Computed Interface Changes in a Nanobody Against a HicB Family Antitoxin

The target surface covered by the binder combines a greasy patch with a ring of acid. I27 and S28 lie on a strand, with H9 and S19 on strands nearby. M39, E42 and A43 line one face of a helix, and P24 and G25 form a loop at the edge. D56, D70, D72 and D75 add negative charge around them. The target is a type II toxin-antitoxin system HicB family antitoxin from Caulobacteraceae.

Target sequence: MTHYIALIHKDNESDYGVSFPDFPGCISAGPTLEEARRMGAEALALHIEGMVEDGDAIPEPSGLDAVMHDPDNRDGVAILIPAEVKAKSVRVNVTLPQDALQAIDRYAEAHGLTRSGFLVTAARRMMEHEAA

The binder is a nanobody, numbered sequentially along the chain shown.

Starting binder sequence: QVQLQESGGGLVQAGGSLRLSCAASGRTDSIISMGWFRQAPGKEREFVAAVLISSGRTYYADSVKGRFTISRDNAKNTVFLQMNSLKPEDTAVYYCAGEVRERSGDRYKFSRYWGKGTQVTVSS

Modelled complex:
């Protein structure tokens, strides 16, 4: 579960407005703080769903210091709103020596993995092993 | 159902100005925000500006702050985008977008509606 910062804004006579600095154009409002939070969460889910459908990358959450550094954000109240962000596979082209590729494919097939699955697993294992 | 119709696009020289309009029709009482996105060829659609209908609070992409102004006429369900100090990088199809909260039984659901787009071309 990923959490994104939402900014709550309220003038004396307005509804509670909600915006997401990591998702420009994702905005909402509600007549109470609780409704604004709920409406904001639904707006964020819809916005992310549309980005996934379009093949857009989903931004990583910004930290509070970065968000509040912008003067336009300092008149807002920051809250965290959870969003479910499923990783989207990205098609990439790589060039590998032919004998290495054949060895990779043989190993992956023997272990019930796709080529891509092997590459991700091997990279993760190598990075974790070196950190240990 | 909401329909959005843009107007005001065209060709302008760098440094010039254009004013876009977006009129909403249909069940407009459920619109919570209206705004503008743009898409240049080969690029992702990007946010430009938006306004919350209930409060009038405006939001701008960093790339247009200080040059573009969004405003609204709630009586006519219309938003305007005043684009000043235009640059060749502003060349794109500009889309009006509206976010709508519709009642479905005891719950609300959200929908986003798009206009057909209007071409803005800024020549050097």
């Amino acid at each position: 579960m990923t959490h994104y910062i939402a900014l709550i804004h309220k003038d004396n006579e307005s509804d509670y407005g909600v915006s997401f600095p990591d998702f420009p154009g994702c905005i909402s409002a509600g007549p109470t703080l609780e409704e604004a939070r709920r409406m904001g969460a639904e707006a964020l889910a819809l916005h992310i769903e549309g980005m996934v459908e379009d093949g857009d990358a989903i931004p990583e959450p910004s930290g509070l210091d970065a968000v509040m550094h912008d003067p336009d954000n300092r008149d807002g109240v920051a809250i965290l709103i959870p969003a479910e962000v499923k990783a989207k596979s990205v098609r990439v082209n790589v060039t590998l020596p032919q004998d290495a590729l054949q060895a990779i494919d043989r190993y992956a097939e023997a272990h019930g993995l796709t080529r891509s699955g092997f590459l991700v697993t091997a990279a993760r294992r190598m990075m974790e092993h070196e950190a240990a | 159902q909401v329909q959005l119709q843009e107007s005001g696009g065209g060709l302008v020289q760098a440094g010039g100005s254009l004013r876009l309009s977006c009129a909403a029709s249909g069940r407009t009482d459920s619109i919570i925000s209206m705004g503008w996105f743009r898409q240049a060829p080969g690029k992702e659609r990007e946010f430009v500006a938006a306004v919350l209908i209930s409060s009038g609070r405006t939001y701008y992409a960093d790339s247009v702050k200080g040059r573009f102004t969004i405003s609204r006429d709630n009586a006519k369900n219309t938003v305007f985008l005043q684009m000043n100090s235009l640059k060749p990088e502003d060349t794109a199809v500009y889309y009006c977008a509206g976010e709508v909260r519709e009642r479905s039984g005891d719950r609300y659901k959200f929908s986003r509606y798009w206009g057909k787009g209007t071409q803005v071309t800024v020549s050097s």

All structures here are computed, and so is every effect on binding, judged from how a structure prediction model scored the interface; nothing was measured.

In the starting model, binder residues S33 and L52 lay against target I27, and L52 also met S28. R57 hydrogen-bonded to H9 and formed a salt bridge with D75, while K65 paired with D70 and D72. Y59 covered S19 and I27, and F47 covered P24 and G25. From CDR3, R101, Y108 and F110 met the helix around M39, and R112 hydrogen-bonded to the backbone of G25. Two binder acids sat near target acids: E44 by D56, and D62 by D70. This design was the first reference.

Trial 1. The mutation was Y108S, in CDR3. Y108 had rested against target M39. Predicted affinity was essentially unchanged, and the reference stayed as it was. S108 made only marginal contact with M39 and E42, so the aromatic ring probably contributed little here.

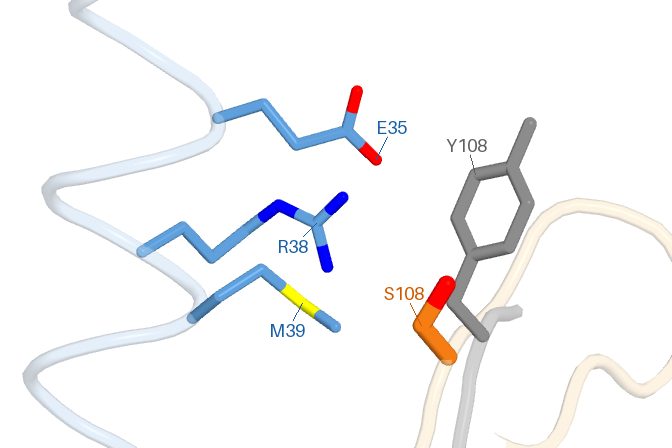
Close-up of Y108S in the binder, with the old side chain in gray, the new one in orange and target residues E35, R38 and M39 in blue. Each close-up shows one of several predicted models, with close polar atoms joined by dashes; a bond that most other predictions lack is treated as absent in the text.

Trial 2. Three mutations were made together: L52W and R57D in CDR2, and E99F in CDR3. L52 had covered I27 and S28, R57 had bonded to H9 and D75, and E99 had only grazed L46. The variant came out far behind in the prediction, and the reference was kept. The model found no reliable placement for it, so there are no new contacts to read. R57D would put negative charge near D75, a likely handicap, but the three effects cannot be separated.

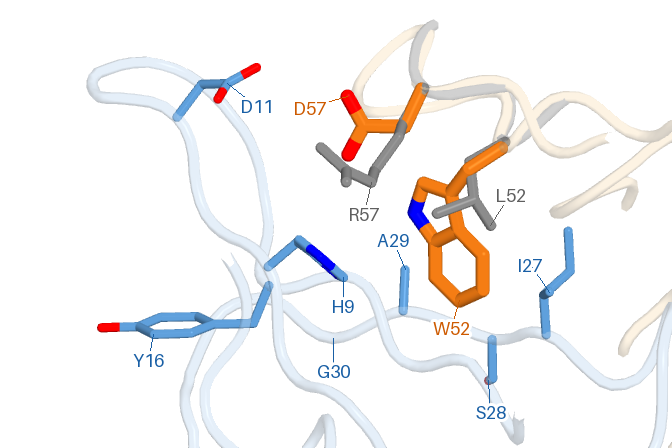
Close-up of L52W and R57D, with the variant laid onto the earlier design's pose, near target residues H9, D11, I27 and S28.

Trial 3. A50L in CDR2 was combined with F110Y and R112Y in CDR3. A50 had lightly touched I27, F110 had covered M39, E42 and A43, and R112 had held the backbone of G25. Computed binding went down sharply, leaving the reference in place. Again the binding position was unresolved. Loss of the R112 hydrogen bond may have contributed, though the trial cannot assign blame.

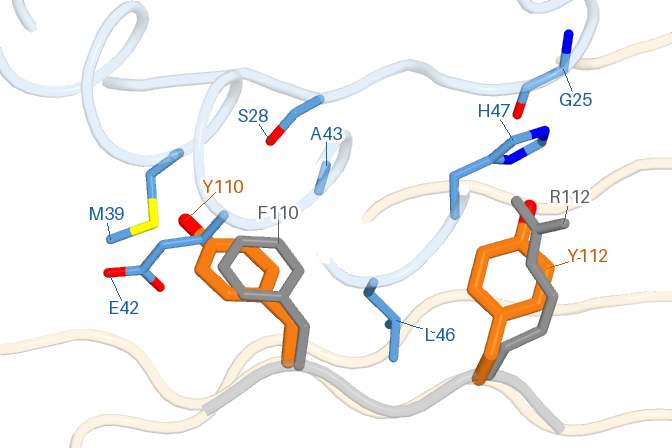
Close-up of F110Y and R112Y, with the variant laid onto the earlier design's pose, near target residues G25, M39, E42 and A43.

Trial 4. Two CDR2 mutations were paired, S55E and R57V. S55 had brushed S14, and R57 had its hydrogen bond to H9 and salt bridge with D75. The pair was predicted to bind far worse, and the reference did not change. No dependable pose emerged. Valine cannot replace arginine's charge or hydrogen bond, and S55E adds an acid to an acidic neighborhood; either could have hurt.

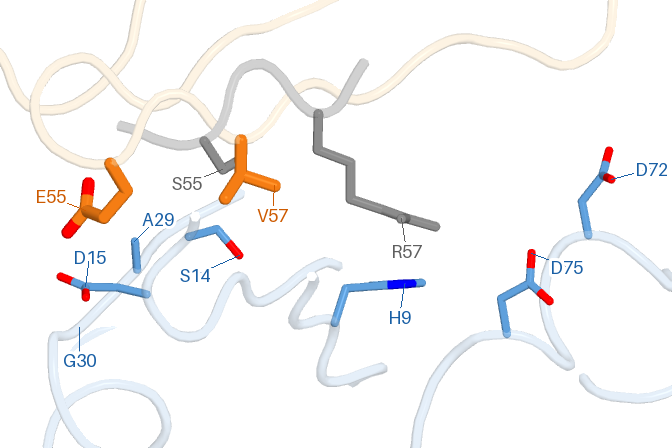
Close-up of S55E and R57V near target residues H9, S14, D15 and D75.

Trial 5. The mutations were S33T in CDR1, S54R in CDR2 and E99L in CDR3. S33 had rested on I27, S54 had made slight contact with D15 and A29, and E99 had grazed L46. This variant came out ahead in the prediction, and all three mutations were carried into the new reference. T33 kept its contact with I27, R54 formed a salt bridge with D15, and L99 settled against S28. Elsewhere, F37 reached G25, F47 reached I27, and L52 exchanged S28 for A29. The opposite charges of R54 and D15 offer a plausible reason, but the gain belongs to the three mutations jointly.

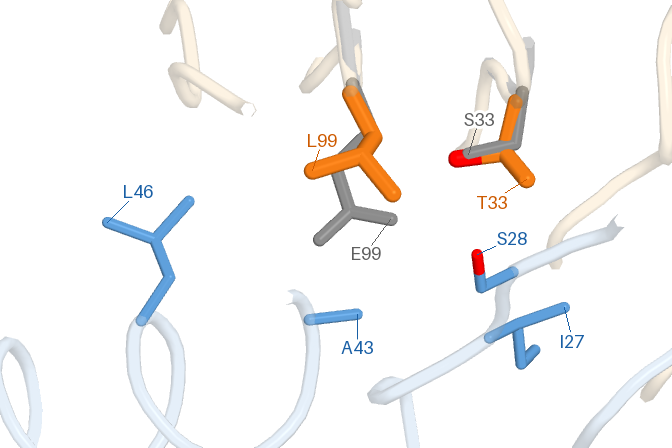
Close-up of S33T and E99L, with the old binder laid onto the new pose, near target residues I27, S28, A43 and L46.

Trial 6. S55R was made alone in CDR2, where S55 now rested against S14. Predicted affinity was far lower, so S55 was retained. R55 still touched S14, but the binder shifted and L52 lost I27. Arginine's bulk may have disturbed the fit; the nearby target acids evidently did not compensate.

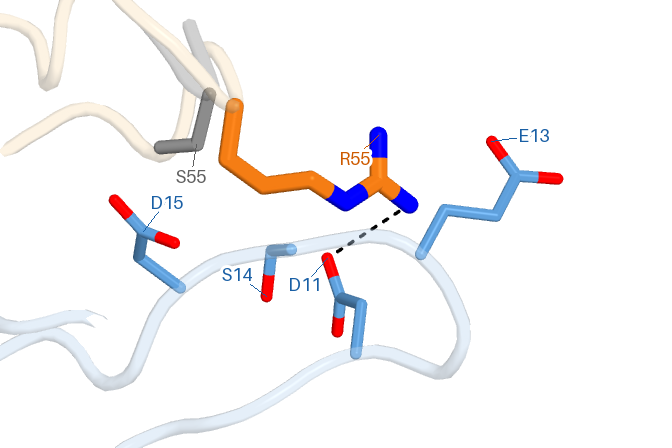
Close-up of S55R near target residues D11, E13, S14 and D15.

Trial 7. Two CDR3 mutations were combined, R101K and F110H. R101 had lain against M39, and F110 against M39, E42 and A43. The pair was predicted to bind better, and both mutations joined the reference. K101 kept the M39 contact. H110 kept all three of F110's neighbors and added hydrogen bonds to S28 and E42, including one from its backbone to E42. Y108 again met M39, and E44 touched D56, while F47 lost I27. The added polar contacts may explain the gain, although neither mutation was tested alone.

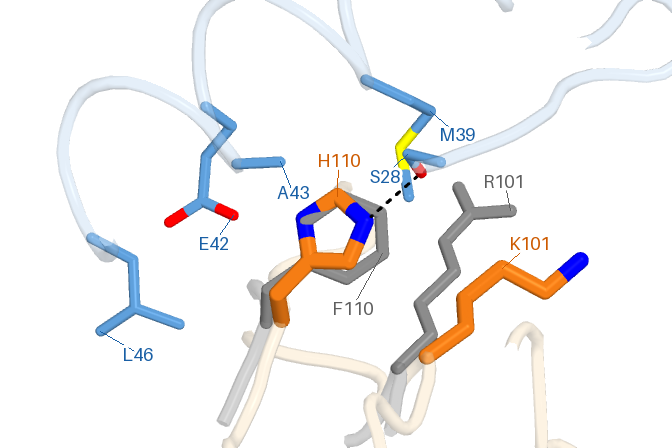
Close-up of R101K and F110H near target residues S28, M39, E42 and A43.

Trial 8. R57N was tested alone. In this reference, R57 hydrogen-bonded to H9 and formed salt bridges with D11 and D75. Computed binding fell steeply, and R57 stayed. The prediction gave no trustworthy position for N57. Asparagine is shorter and uncharged, so it cannot supply arginine's salt bridges, the likeliest reason for the loss.

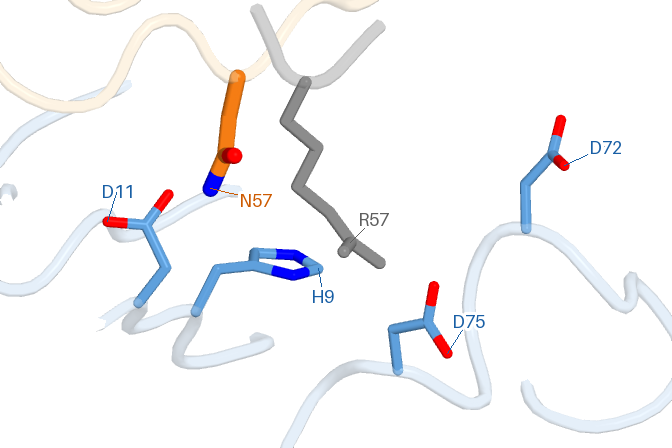
Close-up of R57N near target residues H9, D11, D72 and D75.

Trial 9. L52M in CDR2 was paired with S111R in CDR3. L52 had covered I27, and S111 had made slight contact with L46. The variant came out behind in the prediction, and the reference stood. M52 retained I27 and added G17, R111 still only skimmed L46, and K65 gained a salt bridge with D70. These contacts do not account for the decline.

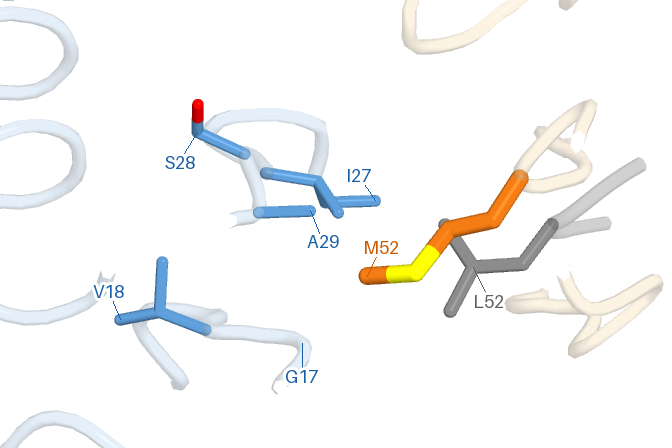
Close-up of L52M near target residues G17, I27, S28 and A29.

Trial 10. D29E in CDR1, R54S in CDR2 and R112Y in CDR3 were made together. D29 had no steady target contact, R54 held D15 by a salt bridge, and R112 lay loosely near G25, L46 and H47. The combination was predicted to bind far worse and was not carried forward. Its pose could not be modelled with confidence. Losing the charge pair with D15 is one candidate cause among three mutations.

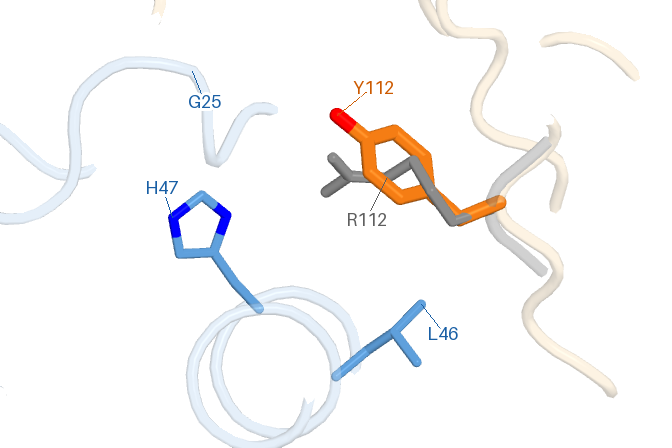
Close-up of R112Y, with the variant laid onto the earlier design's pose, near target residues G25, L46 and H47.

Trial 11. The mutations were T33F in CDR1 and R54H and R57H in CDR2. T33 had rested on I27, R54 had paired with D15, and R57 had engaged H9, D11 and D75. Predicted affinity was much lower, and the reference was unchanged. F33 still covered I27, but H54 hardly reached D15, and H57 kept H9 and a hydrogen bond to D11 without any salt bridge. Weakened charge pairing is the likely reason, with T33F's share unknown.

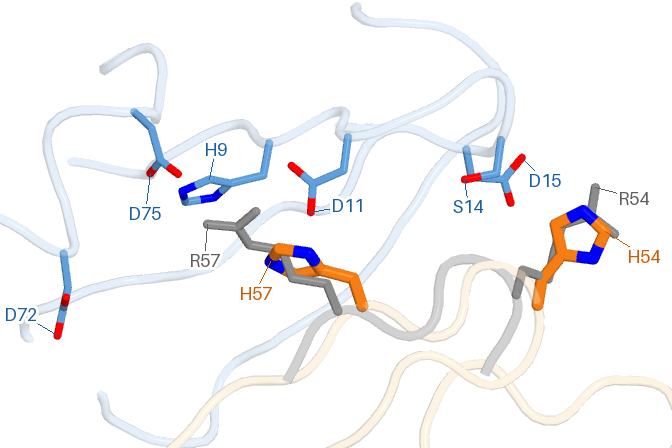
Close-up of R54H and R57H near target residues H9, D11, D15 and D75.

Trial 12. H110L was made alone in CDR3. H110 had covered M39, E42 and A43 and hydrogen-bonded to S28 and E42. Computed binding went up, and L110 entered the reference. The leucine kept the three neighbors and the backbone hydrogen bond to E42, while giving up the side-chain ones. Elsewhere, T33 hydrogen-bonded to the backbone of I27, F47 regained I27, and L99 rested on S28. A nonpolar side chain probably suits M39 and A43 better than histidine does.

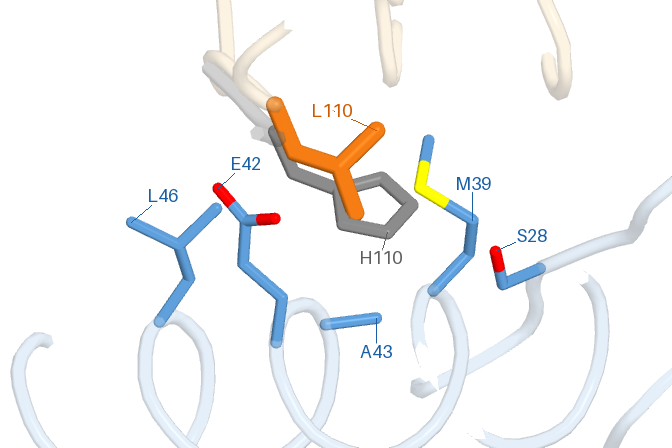
Close-up of H110L, with the old binder laid onto the new pose, near target residues S28, M39, E42 and A43.

Trial 13. L99W and K109R were combined in CDR3. L99 had lain against S28, and K109 had made slight contact with E42. The pair fell far behind in the prediction, and the reference held. The binder shifted: W99 made only light contact with G25, T33 lost its hydrogen bond to I27, and L110 lost its backbone bond to E42. R109 did gain a salt bridge with E42, but R107 came near the like-charged R38. Tryptophan's size may have forced the shift, though K109R could also have contributed.

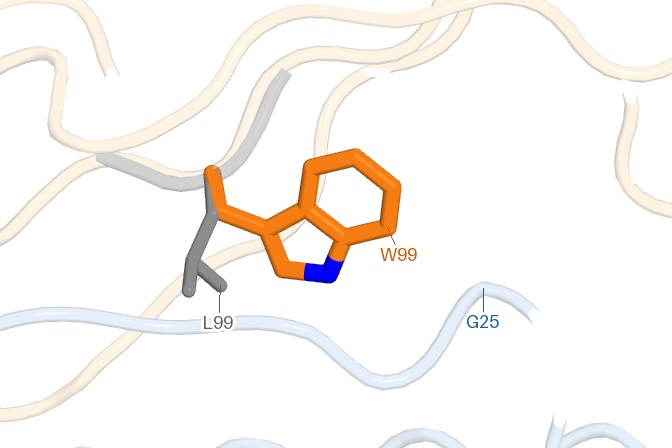
Close-up of L99W, with the old binder laid onto the new pose, near target residue G25.

Trial 14. S111E was made alone in CDR3, where S111 had only slight contact with L46. Predicted affinity was about the same, so S111 remained. E111 touched L46 just as lightly, and R57 gained a salt bridge with D11. The small effect fits a position at the margin of the interface.

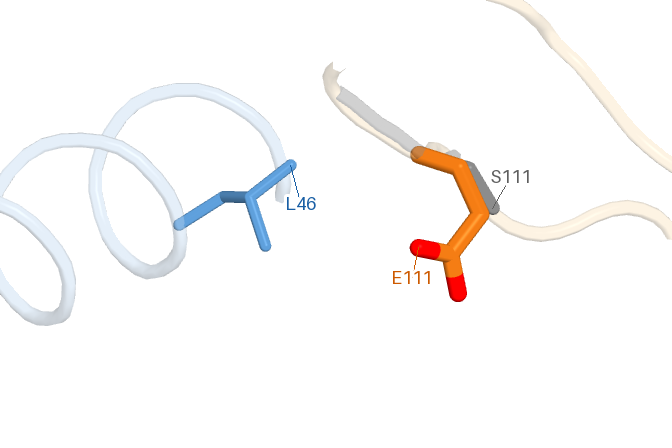
Close-up of S111E near target residue L46.

Trial 15. Y59F in CDR2 was paired with L110R in CDR3. Y59 had covered S19 and I27, and L110 had covered M39, E42 and A43 with a backbone hydrogen bond to E42. The variant was predicted to bind far worse, and the reference was kept. F59 held its neighbors and added H9, whereas R110 lost A43 and the backbone bond. The pose moved, and T33 and F47 lost contacts with I27. Placing a charged side chain by M39 and A43 is the likelier fault, but Y59F was not isolated.

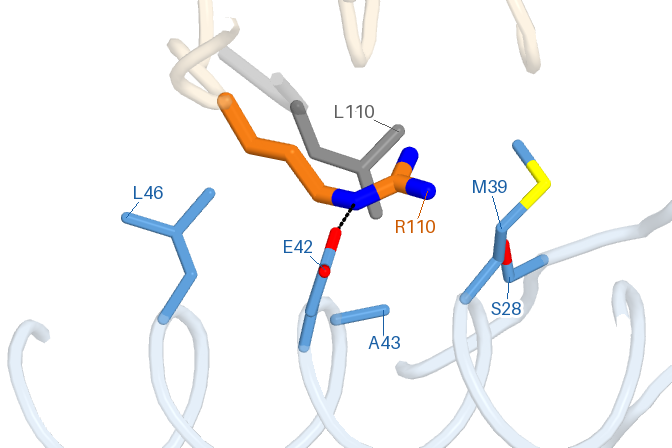
Close-up of L110R near target residues S28, M39, E42 and A43.

The best design overall was therefore the reference set in trial 12. It carries S33T, S54R, E99L, R101K and F110L relative to the start, and is predicted to bind far better than the starting design.

Final binder sequence: QVQLQESGGGLVQAGGSLRLSCAASGRTDSIITMGWFRQAPGKEREFVAAVLIRSGRTYYADSVKGRFTISRDNAKNTVFLQMNSLKPEDTAVYYCAGLVKERSGDRYKLSRYWGKGTQVTVSS

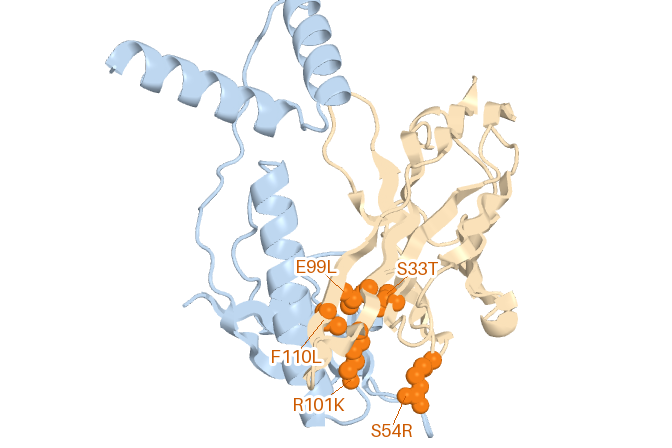
The whole final complex, with the target in pale blue, the binder in pale orange and the side chains that differ from the start as orange spheres.

The predictions favor a binder that joins a nonpolar center to positively charged edges. R57 is the clearest requirement: asparagine alone was far worse, and aspartate, valine and histidine all appeared in failing combinations. Arginine there serves H9 and D75. R54 facing D15 looks useful, although it was always changed in company. At the center, the predictions favor leucine at 110 over histidine against M39 and A43, and they speak against arginine there, with Y59F as a caveat. Leucine at 52 and 99 and threonine at 33 belong to the best design; larger aromatics at these positions appeared only in combinations that did much worse. K101 also keeps contact with M39, but its own effect is unknown. Position 55 is best left small, since arginine alone was costly. Positions 108 and 111 tolerated single changes and offer little leverage. Above all, the predictions advise against giving up positive charge opposite the target's aspartates, or forcing bulk into the close-fitting CDR2 loop.